Q: What surface does this antibody Fv cover on its target, a Tctex-type dynein light chain from Pythiaceae? Here are the sequences.

Target: MPHNTKDFDFPLLKSDVTQIVQETVLSTLEGNAYDHKKVNDWTTTVAASCVDDLQKLSMNFKYIVTCFVRQRKGAGLELHSSSYWDEKTDGACIVSWENPTMSVVVSVYGIAITSSS

Starting binder: VH: EVKLDETGGGLVQPGRPMKLSCVASGFEFRMSKMNWVRQSPEKGLEWVAQIKTKARRSETYYSDSVKGRFTISRDDSKSSVYLQMNNLRAEDMGIYYCTSETAHIEYWGQGTLVTVSA VL: DVVMTQTPLSLPVSLGDQASISCRSSQSVLSGGVNNLLHWYLQKPGQSPKLLIYKASNRFSGVPDRFSGSGSGTDFTLKISRVEAEDLGVYFCSQSVKVPLTFGGGTKLEIK

Folding the sequences together gives this model.
Amino acid sequence: MPHNTKDFDFPLLKSDVTQIVQETVLSTLEGNAYDHKKVNDWTTTVAASCVDDLQKLSMNFKYIVTCFVRQRKGAGLELHSSSYWDEKTDGACIVSWENPTMSVVVSVYGIAITSSS
Amino acid sequence: EVKLDETGGGLVQPGRPMKLSCVASGFEFRMSKMNWVRQSPEKGLEWVAQIKTKARRSETYYSDSVKGRFTISRDDSKSSVYLQMNNLRAEDMGIYYCTSETAHIEYWGQGTLVTVSA
Amino acid sequence: DVVMTQTPLSLPVSLGDQASISCRSSQSVLSGGVNNLLHWYLQKPGQSPKLLIYKASNRFSGVPDRFSGSGSGTDFTLKISRVEAEDLGVYFCSQSVKVPLTFGGGTKLEIK
């Protein structure tokens, strides 16, 4: 495959990243009710599976994936992140999912692998 | 309403090709893996081929019994999946179902009958 | 390949009976330590298969609560608490943990 600078532009992957994250969340959590005893395994599985699948999508980025699951209790959630990075090549993709008993947020941060020589 | 509508089955002589088509509606087709599964009295339900989503580079997978003879493909703009079957054998006879899959096969079409007769 | 073995092959019942169908896989269908990717389908006479239970124990939309699934790893059971005429047909288990996707040989639920 020919190499080009678009291969190092994380924002261009946002649609594919969102789809991969949505698929992983559904396959892991669909049909499950919030369960304090299992939620650690669920969040671990979602985050690890996303990282594995994202590196297959593109090896041109370092990835950070966080998975947040909370029981739905009616309170609001404010989630914010700040980054010092290259705004042209690096980025984030935030995917939300919920069911009647829980609320899930998966954040993917992609940092382009660049070389300066 | 989810709908999967297979067409293209019929009678074919051994060694000849046939192409099956499946048109989908009522769900987000581009978000689903698609399979062909066939059913015969001798072997029951037998998975034939799978094609993944565009985000997974539309990768294809085949059962050993059909590798090299069958090709699965999809066209997301037409919400369609296809099965090109070459060099058909008597063992390939059966009802062919188009299926949609996320983490499990969720929906099945009505099936299209493939008969291989000398 | 993951081999799926169902028992019994034929299950004659009277209406209102409880029915129990077993599915055993040759390898664990537990994915990521959290989900048993074992699913149950019903094929009524003259129809295509339809999803009943996914991930061992979750009823698909519209499936009556007289259907229940249980099990973990390699051994799974589908139970019907009170069989009705509309429940007759062939039941299949299936795994989706590995390609090739594989199905059990079927259990025919029929009137005694």

A: It covers a mostly helical face with several acidic side chains, plus an adjoining loop. Every structure and outcome here is a model's prediction, untested by experiment. Binder residues carry H: or L: for heavy or light chain, numbered sequentially along each; target residues have no prefix.

Q: H:M31 packs against Q19 and Q22, and H:T53 hydrogen-bonds to Q19 and E23. Does the H:M31L, H:T53Y candidate show enhanced predicted affinity over the starting design?

A: No, greatly diminished, with no reliable pose. Tyrosine may be too large for threonine's polar niche, but either edit could be responsible.

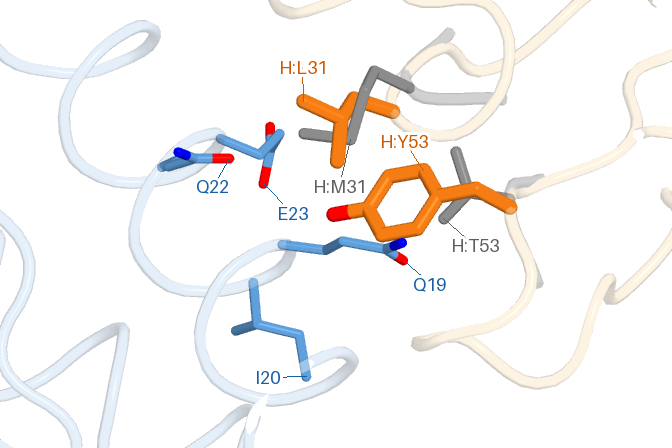
H:M31L and H:T53Y near target Q19, Q22 and E23, with old side chains gray, new ones orange and target residues blue. Only one of the repeated predictions is pictured each time, with dashes for its possible hydrogen bonds; the text goes by what most predictions agree on, which may be fewer bonds.

Q: H:R56 lies against I20 and forms salt bridges with E23 and D53, while L:V34 rests on D41, W42 and T45. Is H:R56Y with L:V34L predicted to bind worse than the running best?

A: Yes, far worse, and its placement is uncertain. Tyrosine cannot form those salt bridges, a plausible cost, though the leucine may contribute.

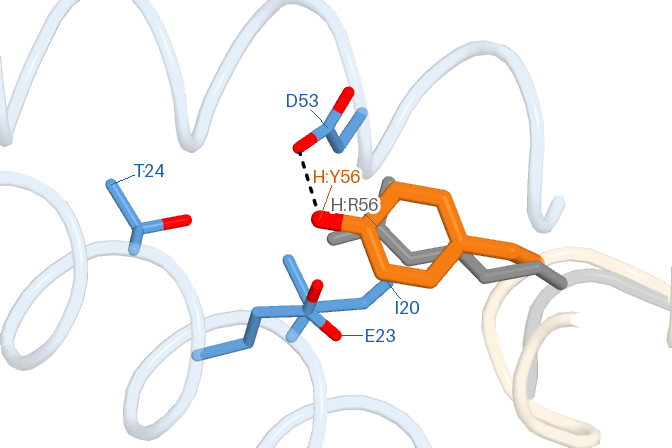
H:R56Y beside target I20, E23 and D53.

Q: H:A55, in CDR-H2, sits against D16, Q19 and I20. What's the predicted outcome of H:A55L together with L:V34I, at the W42 contact?

A: A large reduction, without a trustworthy pose. Both edits add bulk where small residues already touch the target, so crowding at either site is possible.

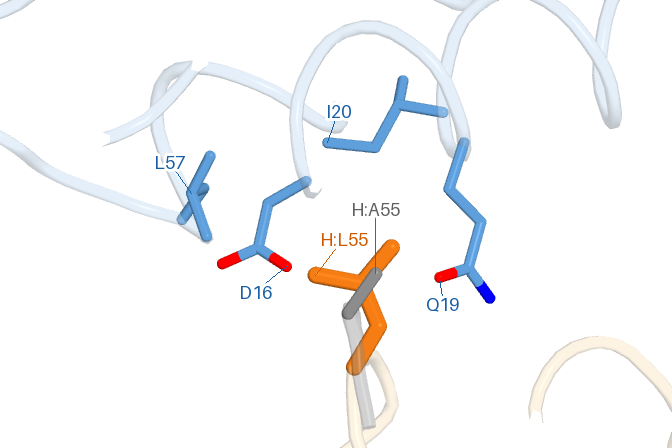
H:A55L beside target D16, Q19 and I20.

Q: H:A103, in CDR-H3, touches S27. What happens to binding when the binder carries H:A103G?

A: Predicted binding deteriorates sharply, and no clear pose emerges. Glycine removes a methyl group and loosens the backbone, which this design may tolerate poorly.

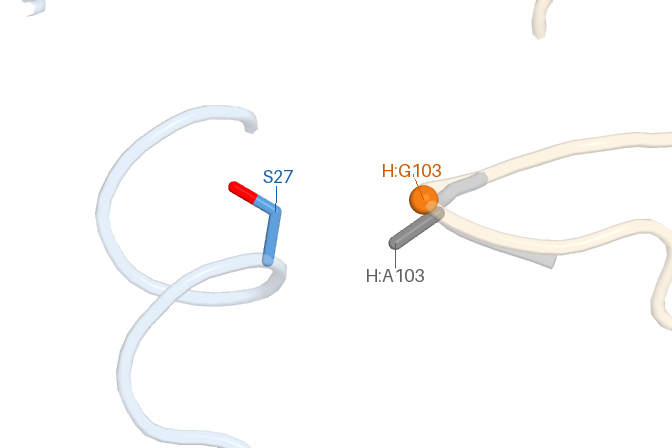
H:A103G next to target S27.

Q: In CDR-L1, the L:G32 backbone hydrogen-bonds to T45, and L:N35 bonds to the backbone of S27 and T28. Does L:G32V with L:N35L show enhanced predicted affinity?

A: No, it is greatly diminished, and the docking is unresolved. Leucine lacks asparagine's hydrogen-bonding amide, and valine may distort a turn that suits glycine. Their effects can't be separated.

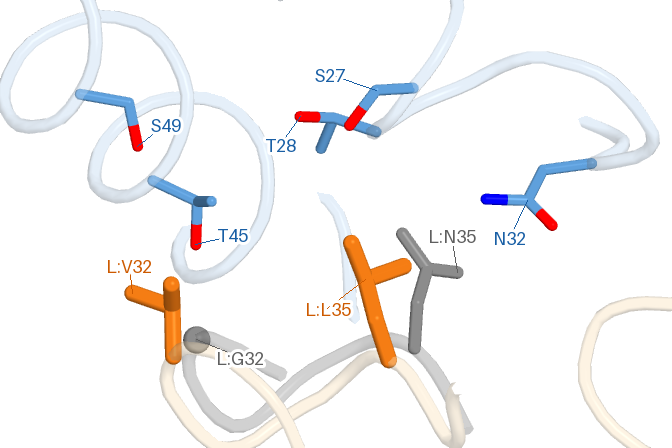
L:G32V and L:N35L near target S27, T28 and T45.

Q: The H:R30 backbone hydrogen-bonds to Q19, and H:R57 bonds to the backbone of L57. Is H:R30Y with H:R57I worse in the predictions?

A: Yes, by far, with no dependable pose. Losing two positive charges near an acidic surface may be the cause.

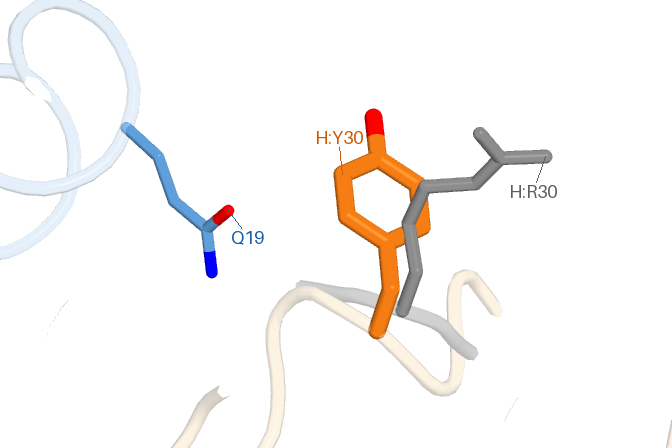
H:R30Y next to target Q19.

Q: What's the predicted outcome of L:V34Y alone, replacing the valine against D41, W42 and T45?

A: A large reduction, with no convincing placement. The ring probably needs more room than this site offers. The running best is still the starting design.

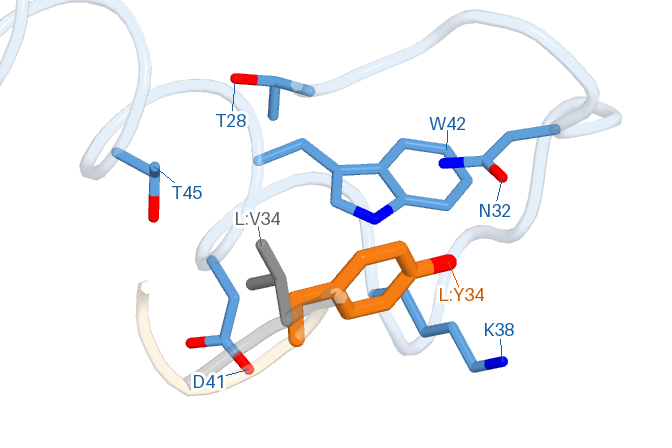
L:V34Y, laid onto the earlier design's pose, near target D41, W42 and T45.

Q: L:K55, in CDR-L2, hydrogen-bonds to the backbone of S27 and E30. What happens with L:K55Y plus H:A103V, at the S27 contact?

A: Predicted binding deteriorates severely, leaving the pose in doubt. Lysine's amine suits backbone carbonyls at a helix end, and tyrosine may substitute poorly. Valine could also crowd S27.

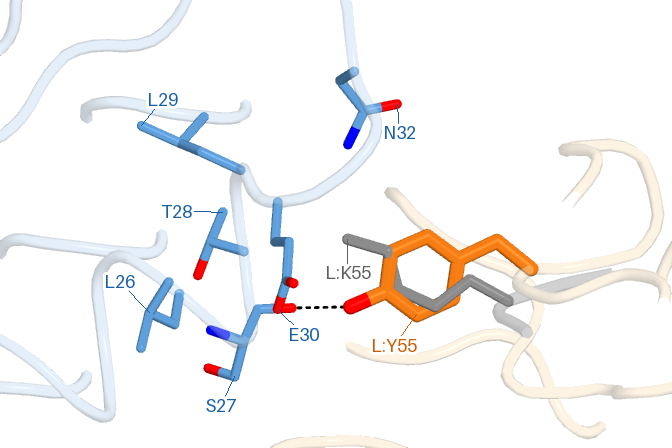
L:K55Y near target S27, T28 and E30.

Q: L:N36, in CDR-L1, has no consistent contact with the target. Does L:N36D show enhanced predicted affinity?

A: Yes, enhanced, and it becomes the running best. The aspartate makes no lasting contact either, so contacts don't explain the gain. It might steady the loop carrying L:V34 and L:N35.

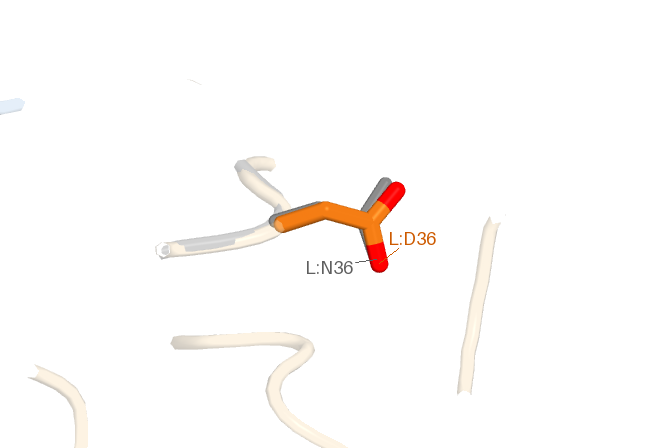
L:N36D, with no target residue close enough to draw.

Q: With L:N36D in place, H:A103 still touches S27. Is H:A103G predicted to bind worse than this running best?

A: Yes, worse, so it is dropped. Glycine loses steady contact with S27, and H:T53 loses its bond to Q19, although H:A55 gains packing against I20. The methyl group seems to help in this setting.

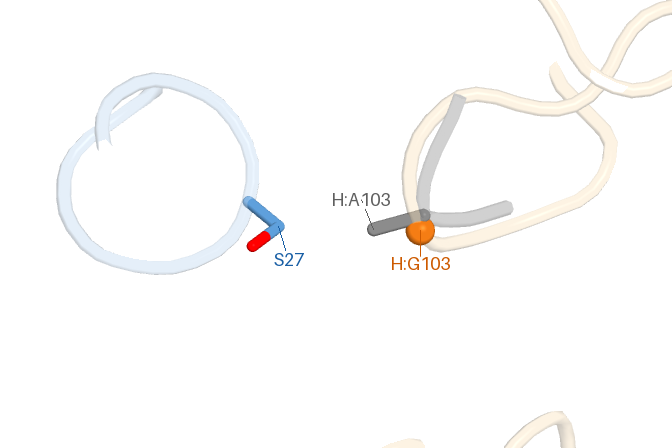
H:A103G beside target S27, in the L:N36D background.

Q: H:T102, in CDR-H3, packs against L26. What's the predicted outcome of H:T102R?

A: No meaningful shift, and it isn't kept. Arginine also packs against L26 but gains no salt bridge with nearby E30, which may be why the charge adds little.

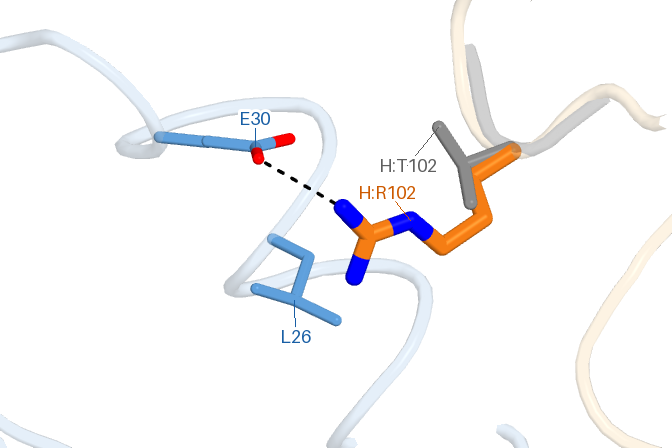
H:T102R near target L26 and E30.

Q: What happens when H:R56, which touches I20 and pairs with E23 and D53, takes the edit H:R56K?

A: Predicted binding deteriorates drastically, with no credible pose. Charge alone is apparently insufficient: arginine's broad guanidinium group can probably span both acids in a way that neither lysine nor tyrosine can.

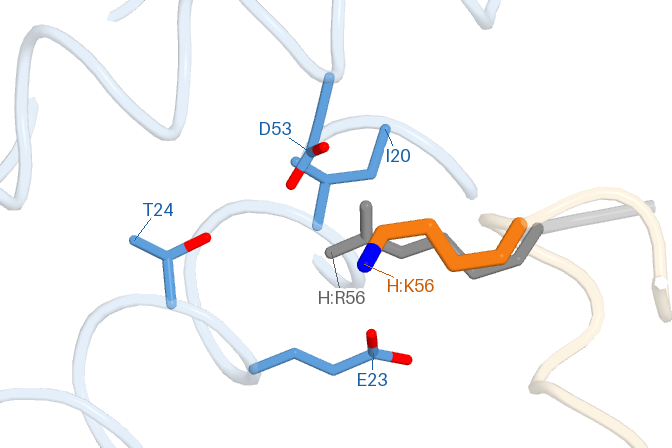
H:R56K near target I20, E23 and D53.

Q: H:E106, in CDR-H3, sits close to the like-charged E30, and H:A103 touches S27. Does H:A103G with H:E106K show enhanced predicted affinity?

A: Yes, greatly enhanced, and both edits join L:N36D in the running best. H:K106 forms a salt bridge with E30, while H:G103 only grazes S27. The L:G32 backbone regains its bond to T45, and H:T53 loses its bond to Q19. Since the glycine alone hurts in the same background, turning repulsion into attraction probably drives the gain, though no candidate carries H:E106K by itself.

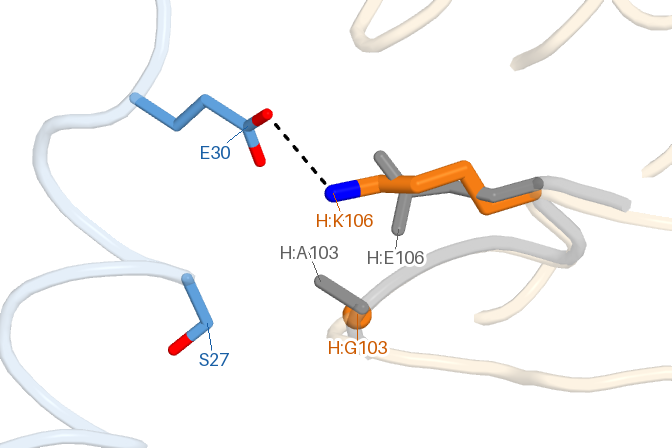
H:A103G and H:E106K near target S27 and E30.

Q: H:T102 now just brushes L26 and E30, and L:V34 still rests on D41, W42 and T45. Is H:T102W with L:V34T predicted to bind worse?

A: Yes, far worse, and the pose is unreliable. Tryptophan may be hard to accommodate, or threonine may be too polar against W42; either could account for it.

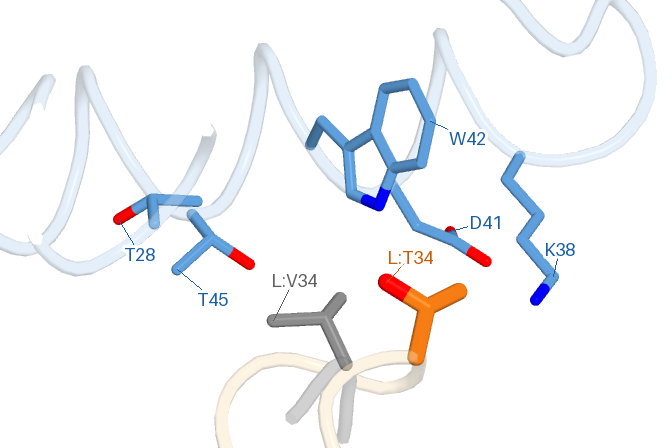
L:V34T near target D41, W42 and T45.

Q: Which design comes out best overall?

A: The one carrying L:N36D, H:A103G and H:E106K. It is predicted to bind far better than the start, with a confidently modelled interface.

Final binder: VH: EVKLDETGGGLVQPGRPMKLSCVASGFEFRMSKMNWVRQSPEKGLEWVAQIKTKARRSETYYSDSVKGRFTISRDDSKSSVYLQMNNLRAEDMGIYYCTSETGHIKYWGQGTLVTVSA VL: DVVMTQTPLSLPVSLGDQASISCRSSQSVLSGGVNDLLHWYLQKPGQSPKLLIYKASNRFSGVPDRFSGSGSGTDFTLKISRVEAEDLGVYFCSQSVKVPLTFGGGTKLEIK

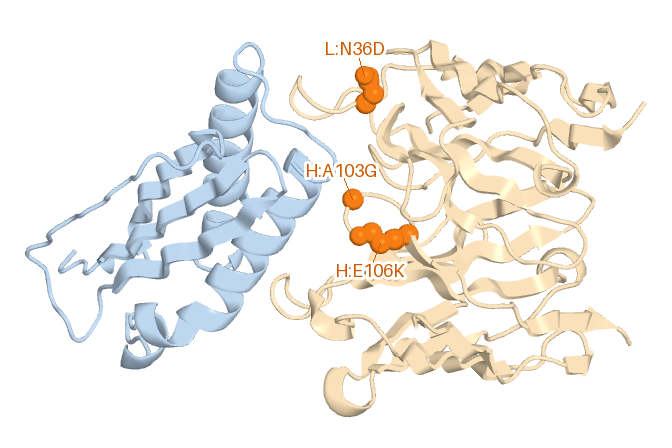
The whole final complex, with the target pale blue, the binder pale orange and side chains that differ from the start as orange spheres.

Q: What does this target want from a binder?

A: The predictions favor well-placed positive charge: arginine at H:56 between E23 and D53, and lysine at H:106 facing E30. They also favor aspartate at L:36, for reasons the contacts don't reveal.

Hydrogen bonds run from H:R30 to Q19, H:T53 to E23 and L:G32 to T45, and from H:R57, L:N35 and L:K55 to the target's backbone. Packing comes from H:M31, the small H:A55 and the compact L:V34, with L:Y54 and L:N58 against the loop at E30 and G31. These residues look worth keeping, though the evidence comes mostly from paired edits, and the last two are never varied.

The predictions argue against an acid facing E30, lysine at H:56, tyrosine at L:34, and glycine at H:103 without the accompanying H:K106. More tentatively, they discourage trading polar contacts for bulky or hydrophobic side chains.